The starting design is a nanobody that sits against helices and neighboring loops of its target, a PIN domain-containing protein.

Target sequence: MIRIDTNTLIRYLIGDDKVQNIKAIELIARYCGQENSIFINNIVICELVWVLEKGYKYSKGQIISVLKAIFSTVEFCFENQQVLWLSVLEYENYKTDFSDILIGKLNIFKDCNYIVTFDKAVSELTMLRLVSTICS

Starting nanobody: QLQLVESGGGLVQAGGSLRLSCTASGSPFRMGWFRQGPGKEREFVASINWISGGTYYADSVKGRFTISRDNAKNTLYLQMNSLKSEDTAVYYCAASNRVISSESDLHWGKGTRVTVSS

Numbering runs sequentially along each chain, without an antibody scheme. The binder's Val99 nestles among target Tyr12, Leu13, Ala69, Ile70, Thr73 and Phe76, and its backbone hydrogen-bonds to Tyr12 and Thr73. Binder Arg98 and Ile100 flank it, while Phe29 and Ile51 both rest against target Val66. All structures and binding effects described here are inferred by computation, not observed in experiments.

## Mutant 1

Should Ile51→Trp/Asn97→Val/Arg98→Phe be avoided?

Yes, predicted binding drops sharply. Binder Ile51 lies against target Tyr58 and Val66, and Arg98 against Ser72 and Thr73, while Asn97 only grazes the surface. The mutant cannot be placed reliably. Two new aromatic rings may crowd the interface, but no single substitution can be blamed.

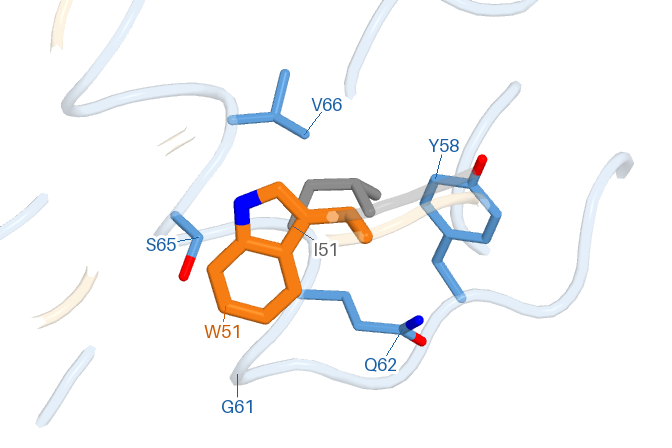
Ile51→Trp laid onto the earlier pose, with the old side chain gray, the new one orange, and target residues including Tyr58, Gln62 and Val66 blue. Each close-up shows one of several predicted models, with close polar atoms joined by dashes; some don't hold up in repeat predictions, and the text doesn't count them.

## Mutant 2

Does Asn97→Tyr/Ile100→Val push predicted affinity up or down?

Far down. Binder Ile100 spans target Tyr12, Ile28, Cys32, Thr73, Glu75 and Phe76, whereas the mutant has no dependable pose. Valine may underfill that patch, or tyrosine may be too bulky at position 97.

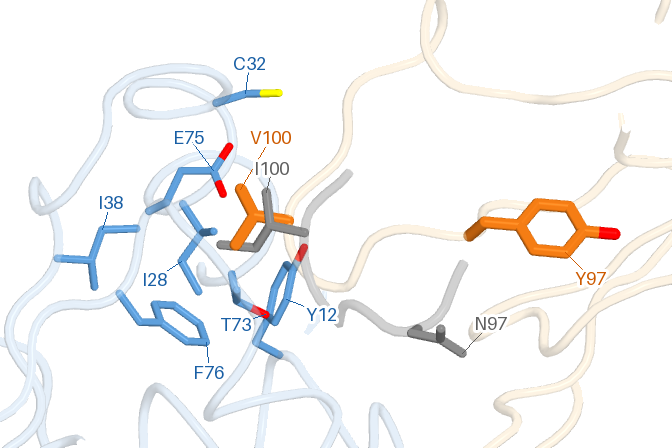
Ile100→Val/Asn97→Tyr, with target Tyr12, Ile28, Cys32 and Phe76.

## Mutant 3

Does Val99→Pro make the nanobody a less effective binder in the model?

Yes, much less effective, and no convincing complex emerges. Proline lacks a backbone NH and constrains the loop, so it could disrupt both valine's snug fit and its hydrogen bonding to target Tyr12 and Thr73.

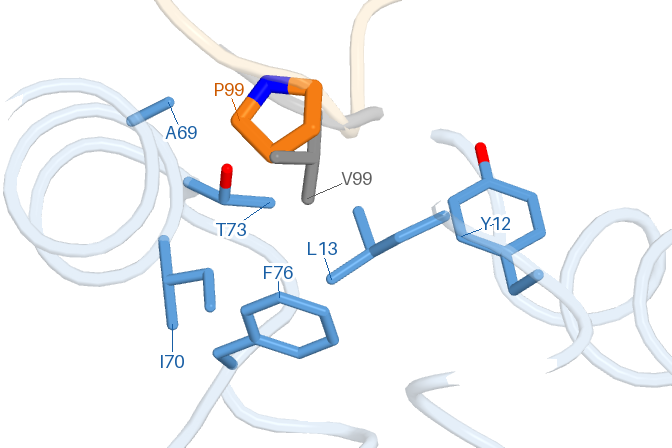
Val99→Pro laid onto the earlier pose, among target Tyr12, Leu13, Thr73 and Phe76.

## Mutant 4

Does Val99→Ile undermine what the best design so far does well?

Yes, it severely undermines predicted binding, leaving the pose uncertain. Isoleucine keeps valine's backbone and hydrophobic character and adds just one carbon, which suggests that the target pocket is selective for shape.

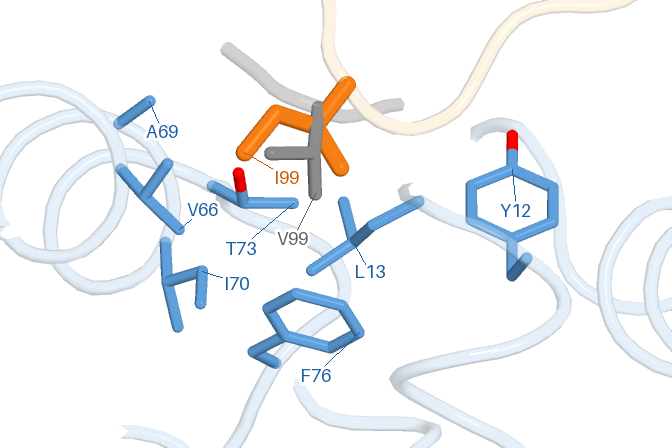
Val99→Ile among target Tyr12, Leu13, Ile70 and Phe76.

## Mutant 5

Is Phe29→Tyr/Gly54→Asn a pair to avoid?

No, it greatly boosts predicted binding, and both substitutions carry forward. Binder Tyr29 keeps phenylalanine's contact with target Ala69 but loses Val66. Asn54 brushes target Ile14 and Gly15, where glycine has no lasting contact, and binder Ile51 gains Gln62 and Ser65. Better seating may explain the gain, though neither substitution is tested alone.

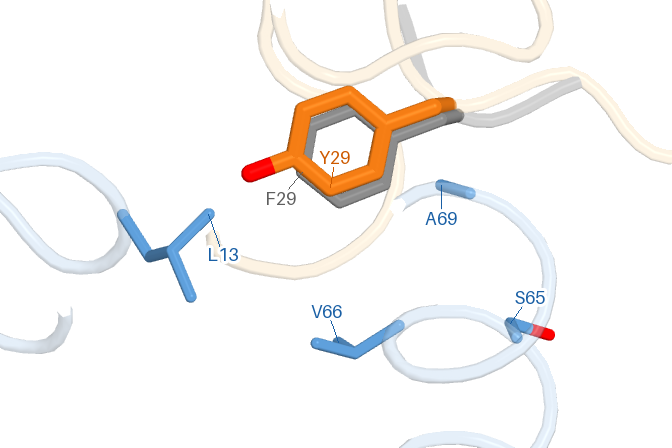
Phe29→Tyr beside target Leu13, Ser65, Val66 and Ala69.

## Mutant 6

Which way does Tyr56→Phe/Asn97→Tyr move expected affinity?

Steeply down. Binder position 56 has no stable contact before or after, and Tyr97, like asparagine, only skims target Ala69 and Ser72. Binder Ile100 loses target Cys32, but that hardly explains so large a fall.

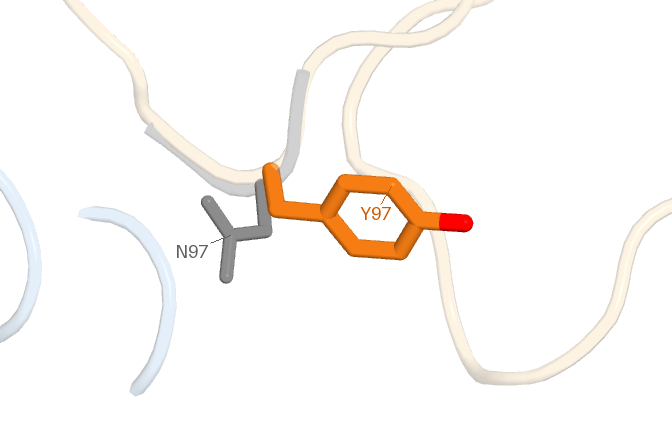
Asn97→Tyr, with no target residue near enough to draw.

## Mutant 7

Does Asn54→Arg/Ile100→Phe weaken modelled binding?

Yes, drastically. Ile100's broad contact and Asn54's light touch give way to an unreliable pose. A rigid ring may not fit between target Tyr12 and Ile28, although the long, charged Arg54 could also be responsible.

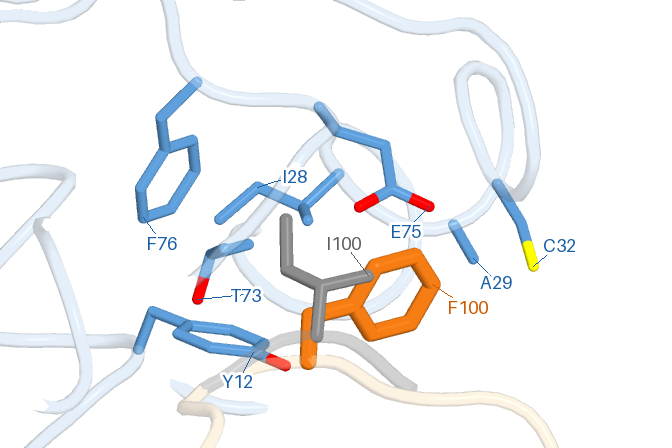
Ile100→Phe beside target Tyr12, Ile28, Cys32 and Phe76.

## Mutant 8

Does Asn54→Asp undercut the best design so far?

No, it builds on it: predicted binding improves, and Asp54 is kept. Where asparagine merely grazes the target loop, aspartate rests on Gly15 and hydrogen-bonds to its backbone. A carboxylate is a good partner for a backbone NH and may steady this edge of the interface. Binder Tyr56 now hydrogen-bonds to target Asn21 and leans on Ile25, while Tyr29 gains target Val66.

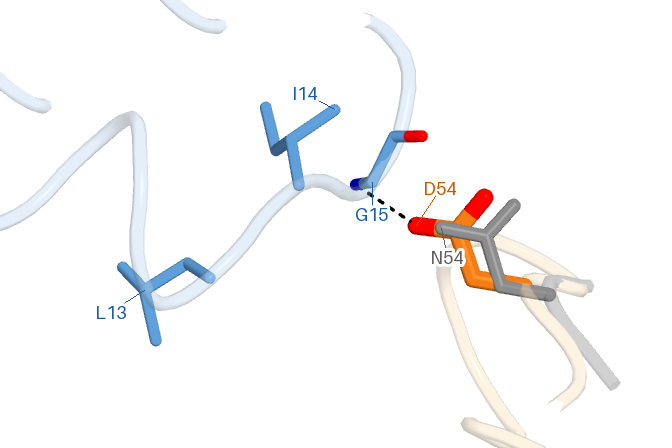
Asn54→Asp beside target Leu13, Ile14 and Gly15.

## Mutant 9

Should a designer steer clear of Asp54→Asn/Asn97→Ser?

Yes, computed binding falls heavily. The bond to target Gly15 disappears, along with the contacts that binder Tyr56 and Tyr29 gain in mutant 8. Undoing that substitution probably explains part of the loss. Ser97 stays as peripheral as asparagine, so its share is unclear.

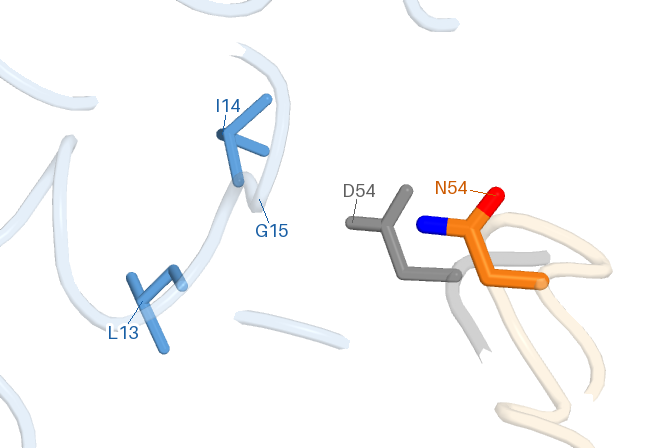
Asp54→Asn beside target Leu13, Ile14 and Gly15.

## Mutant 10

Does Ile100→Lys raise or lower predicted affinity?

It lowers it greatly, and no trustworthy pose remains. Target Glu75 offers an opposite charge, but isoleucine's surroundings, including Tyr12, Ile28 and Phe76, are largely nonpolar. Burying a charge there is probably costly.

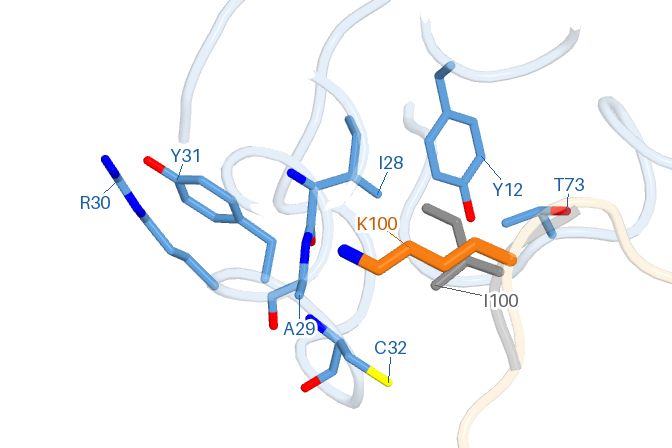
Ile100→Lys laid onto the earlier pose, near target Tyr12, Ile28 and Cys32.

## Mutant 11

Does Ser52→Leu/Asp54→Asn/Ser102→Arg leave the binder less effective in the model?

Yes, less effective, despite new contacts. Replacing lightly engaged serines, Leu52 meets target Tyr58 and Val66, and Arg102 meets Cys32. Position 54 trades its bond to target Gly15 for the backbones of Leu13 and Ile14. The pose shifts: binder Arg98 forms a salt bridge with target Glu75 and Tyr56 swaps Asn21 for Ile14, but Tyr29 loses Val66 and Ile51 loses Tyr58. The rearrangement apparently costs more than it returns.

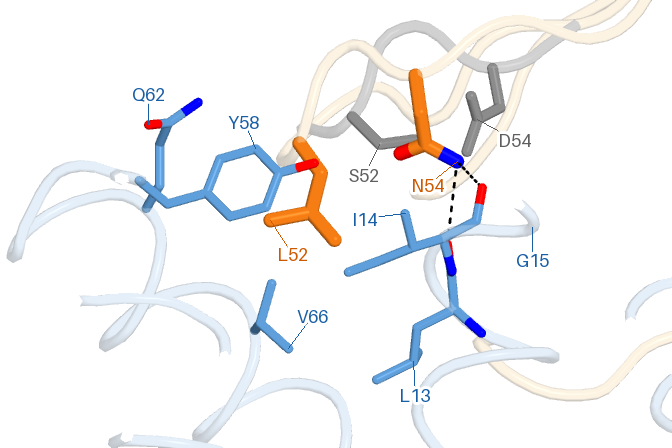
Asp54→Asn/Ser52→Leu, with target Leu13, Ile14, Tyr58 and Val66.

## Mutant 12

Does Ile51→Val/Ile100→Leu/Ser102→Arg erode the strengths of the best design so far?

No, predicted binding improves, and all three substitutions carry forward. Val51 keeps target Tyr58 and Gln62 but releases Ser65. Leu100 keeps target Ile28, Cys32 and Glu75 but leaves Tyr12, Thr73 and Phe76. Arg102 lies along target Cys32 and Gly33, where serine only brushes Cys32. Its longer reach may help, but the three effects cannot be separated.

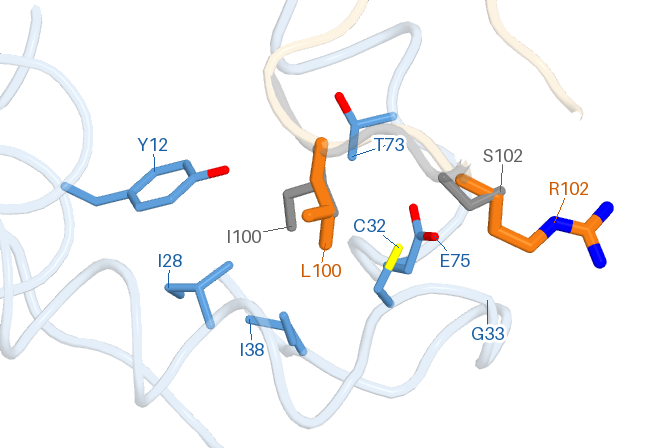
Ile100→Leu/Ser102→Arg, with target Ile28, Cys32, Gly33 and Glu75.

## Mutant 13

Should Asp54→Asn/Arg98→Met be avoided?

Yes, expected binding plunges. Met98 still lies against target Ser72 and Thr73 but cannot donate arginine's hydrogen bond to the Ser72 backbone. Asn54 bonds to target Ile14 instead of Gly15, and binder Tyr56 loses Asn21 and Ile25. Either substitution could contribute, and a new bond from the Val51 backbone to target Gln62 does not appear to compensate.

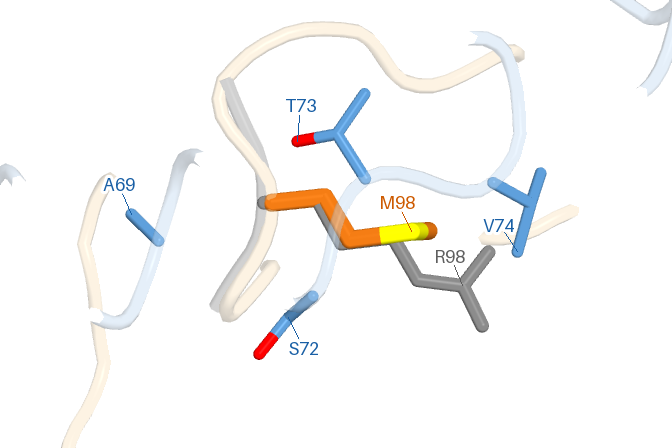
Arg98→Met beside target Ala69, Ser72, Thr73 and Val74.

## Mutant 14

Would you expect Leu100→His/Ser101→Leu to push affinity up or down?

The prediction is far down. His100 hydrogen-bonds to target Glu75 but gives up leucine's packing, including against Ile28 and Cys32. Leu101 loses serine's faint touch on Cys32. Binder Arg102 slips off target Gly33, while Tyr29 gains Ser65. One polar bond may be a poor exchange for nonpolar packing, though Leu101 could share the blame.

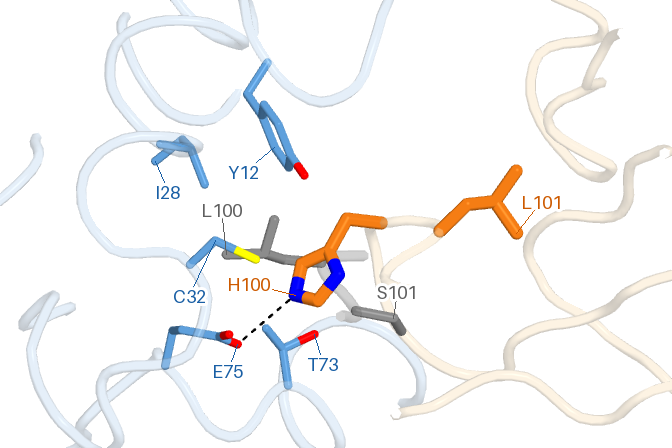
Leu100→His/Ser101→Leu, with target Ile28, Cys32 and Glu75.

## Mutant 15

Does Asp54→Ser/Tyr56→Ile loosen the binder's predicted hold?

Yes, it is plainly weaker in the model. Neither new residue engages the target steadily, so the hydrogen bonds to Gly15 and Asn21 and the packing against Ile25 vanish. The shorter side chains probably cannot reach. The binder's Val51 backbone again bonds to target Gln62.

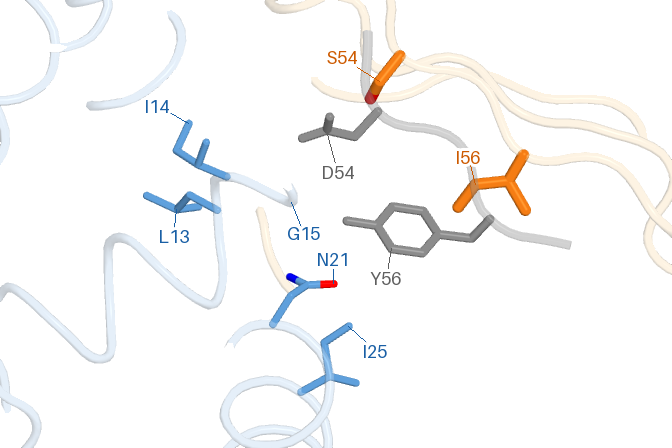
Asp54→Ser/Tyr56→Ile, with target Gly15, Asn21 and Ile25.

## Mutant 16

Does Ser52→Leu/Asp54→Gly/Asp105→Glu undermine the best design so far?

No, predicted binding roughly keeps pace, though the substitutions are not kept. Leu52 presses against target Leu13, Tyr58 and Val66, a patch serine scarcely reaches. Gly54 loses the bond to Gly15, and position 105, previously unengaged, brings negative charge near target Glu75. Binder Val51 trades target Tyr58 for Ser65 and a backbone bond to Gln62. Gains and losses plausibly cancel.

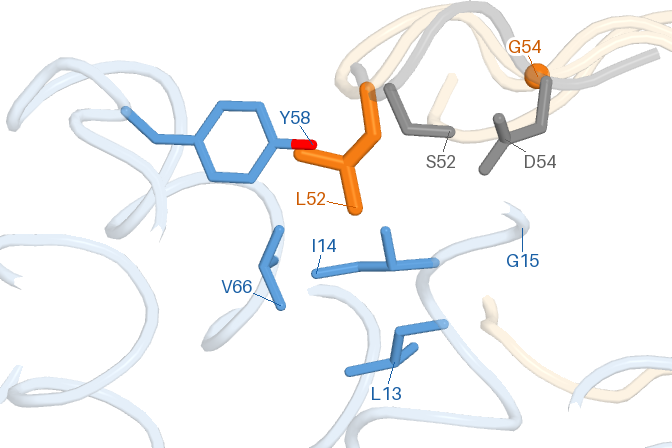
Ser52→Leu/Asp54→Gly, with target Leu13, Gly15, Tyr58 and Val66.

## What does this target want from a binder?

The best design overall is mutant 12, which carries Phe29→Tyr/Ile51→Val/Gly54→Asp/Ile100→Leu/Ser102→Arg relative to the start. It is predicted to bind far better, with a confidently modelled interface.

Final nanobody: QLQLVESGGGLVQAGGSLRLSCTASGSPYRMGWFRQGPGKEREFVASINWVSGDTYYADSVKGRFTISRDNAKNTLYLQMNSLKSEDTAVYYCAASNRVLSRESDLHWGKGTRVTVSS

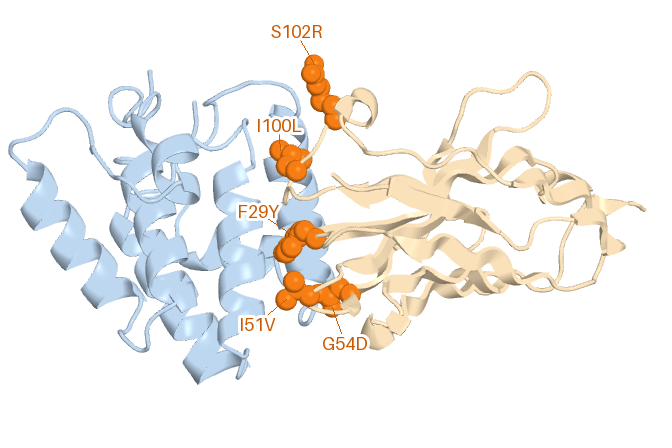
The final complex, with the target pale blue, the binder pale orange, and side chains that differ from the start as orange spheres.

The predictions favor a closely fitted aliphatic core. Binder position 99 wants valine, with its backbone bonded to target Tyr12 and Thr73; proline and even isoleucine fare badly. Position 100 suits leucine or isoleucine against target Ile28 and Cys32. Lysine is disfavored there, as are the combinations containing valine, phenylalanine or histidine.

Around that core, the predictions favor hydrogen bonds from binder Asp54 to the target's Gly15 backbone, Tyr56 to Asn21, and Arg98 to the Ser72 backbone. Aspartate outperforms asparagine at 54 in a direct comparison, although mutant 16 suggests its loss can be offset. Binder Tyr29, Val51 and Arg102 supply the outer packing, with individual contributions unresolved.

Asn97 is safest left alone, since every mutant replacing it fares far worse, albeit always alongside other substitutions. Extra contacts, even a salt bridge, do not ensure better predicted binding when existing ones are lost.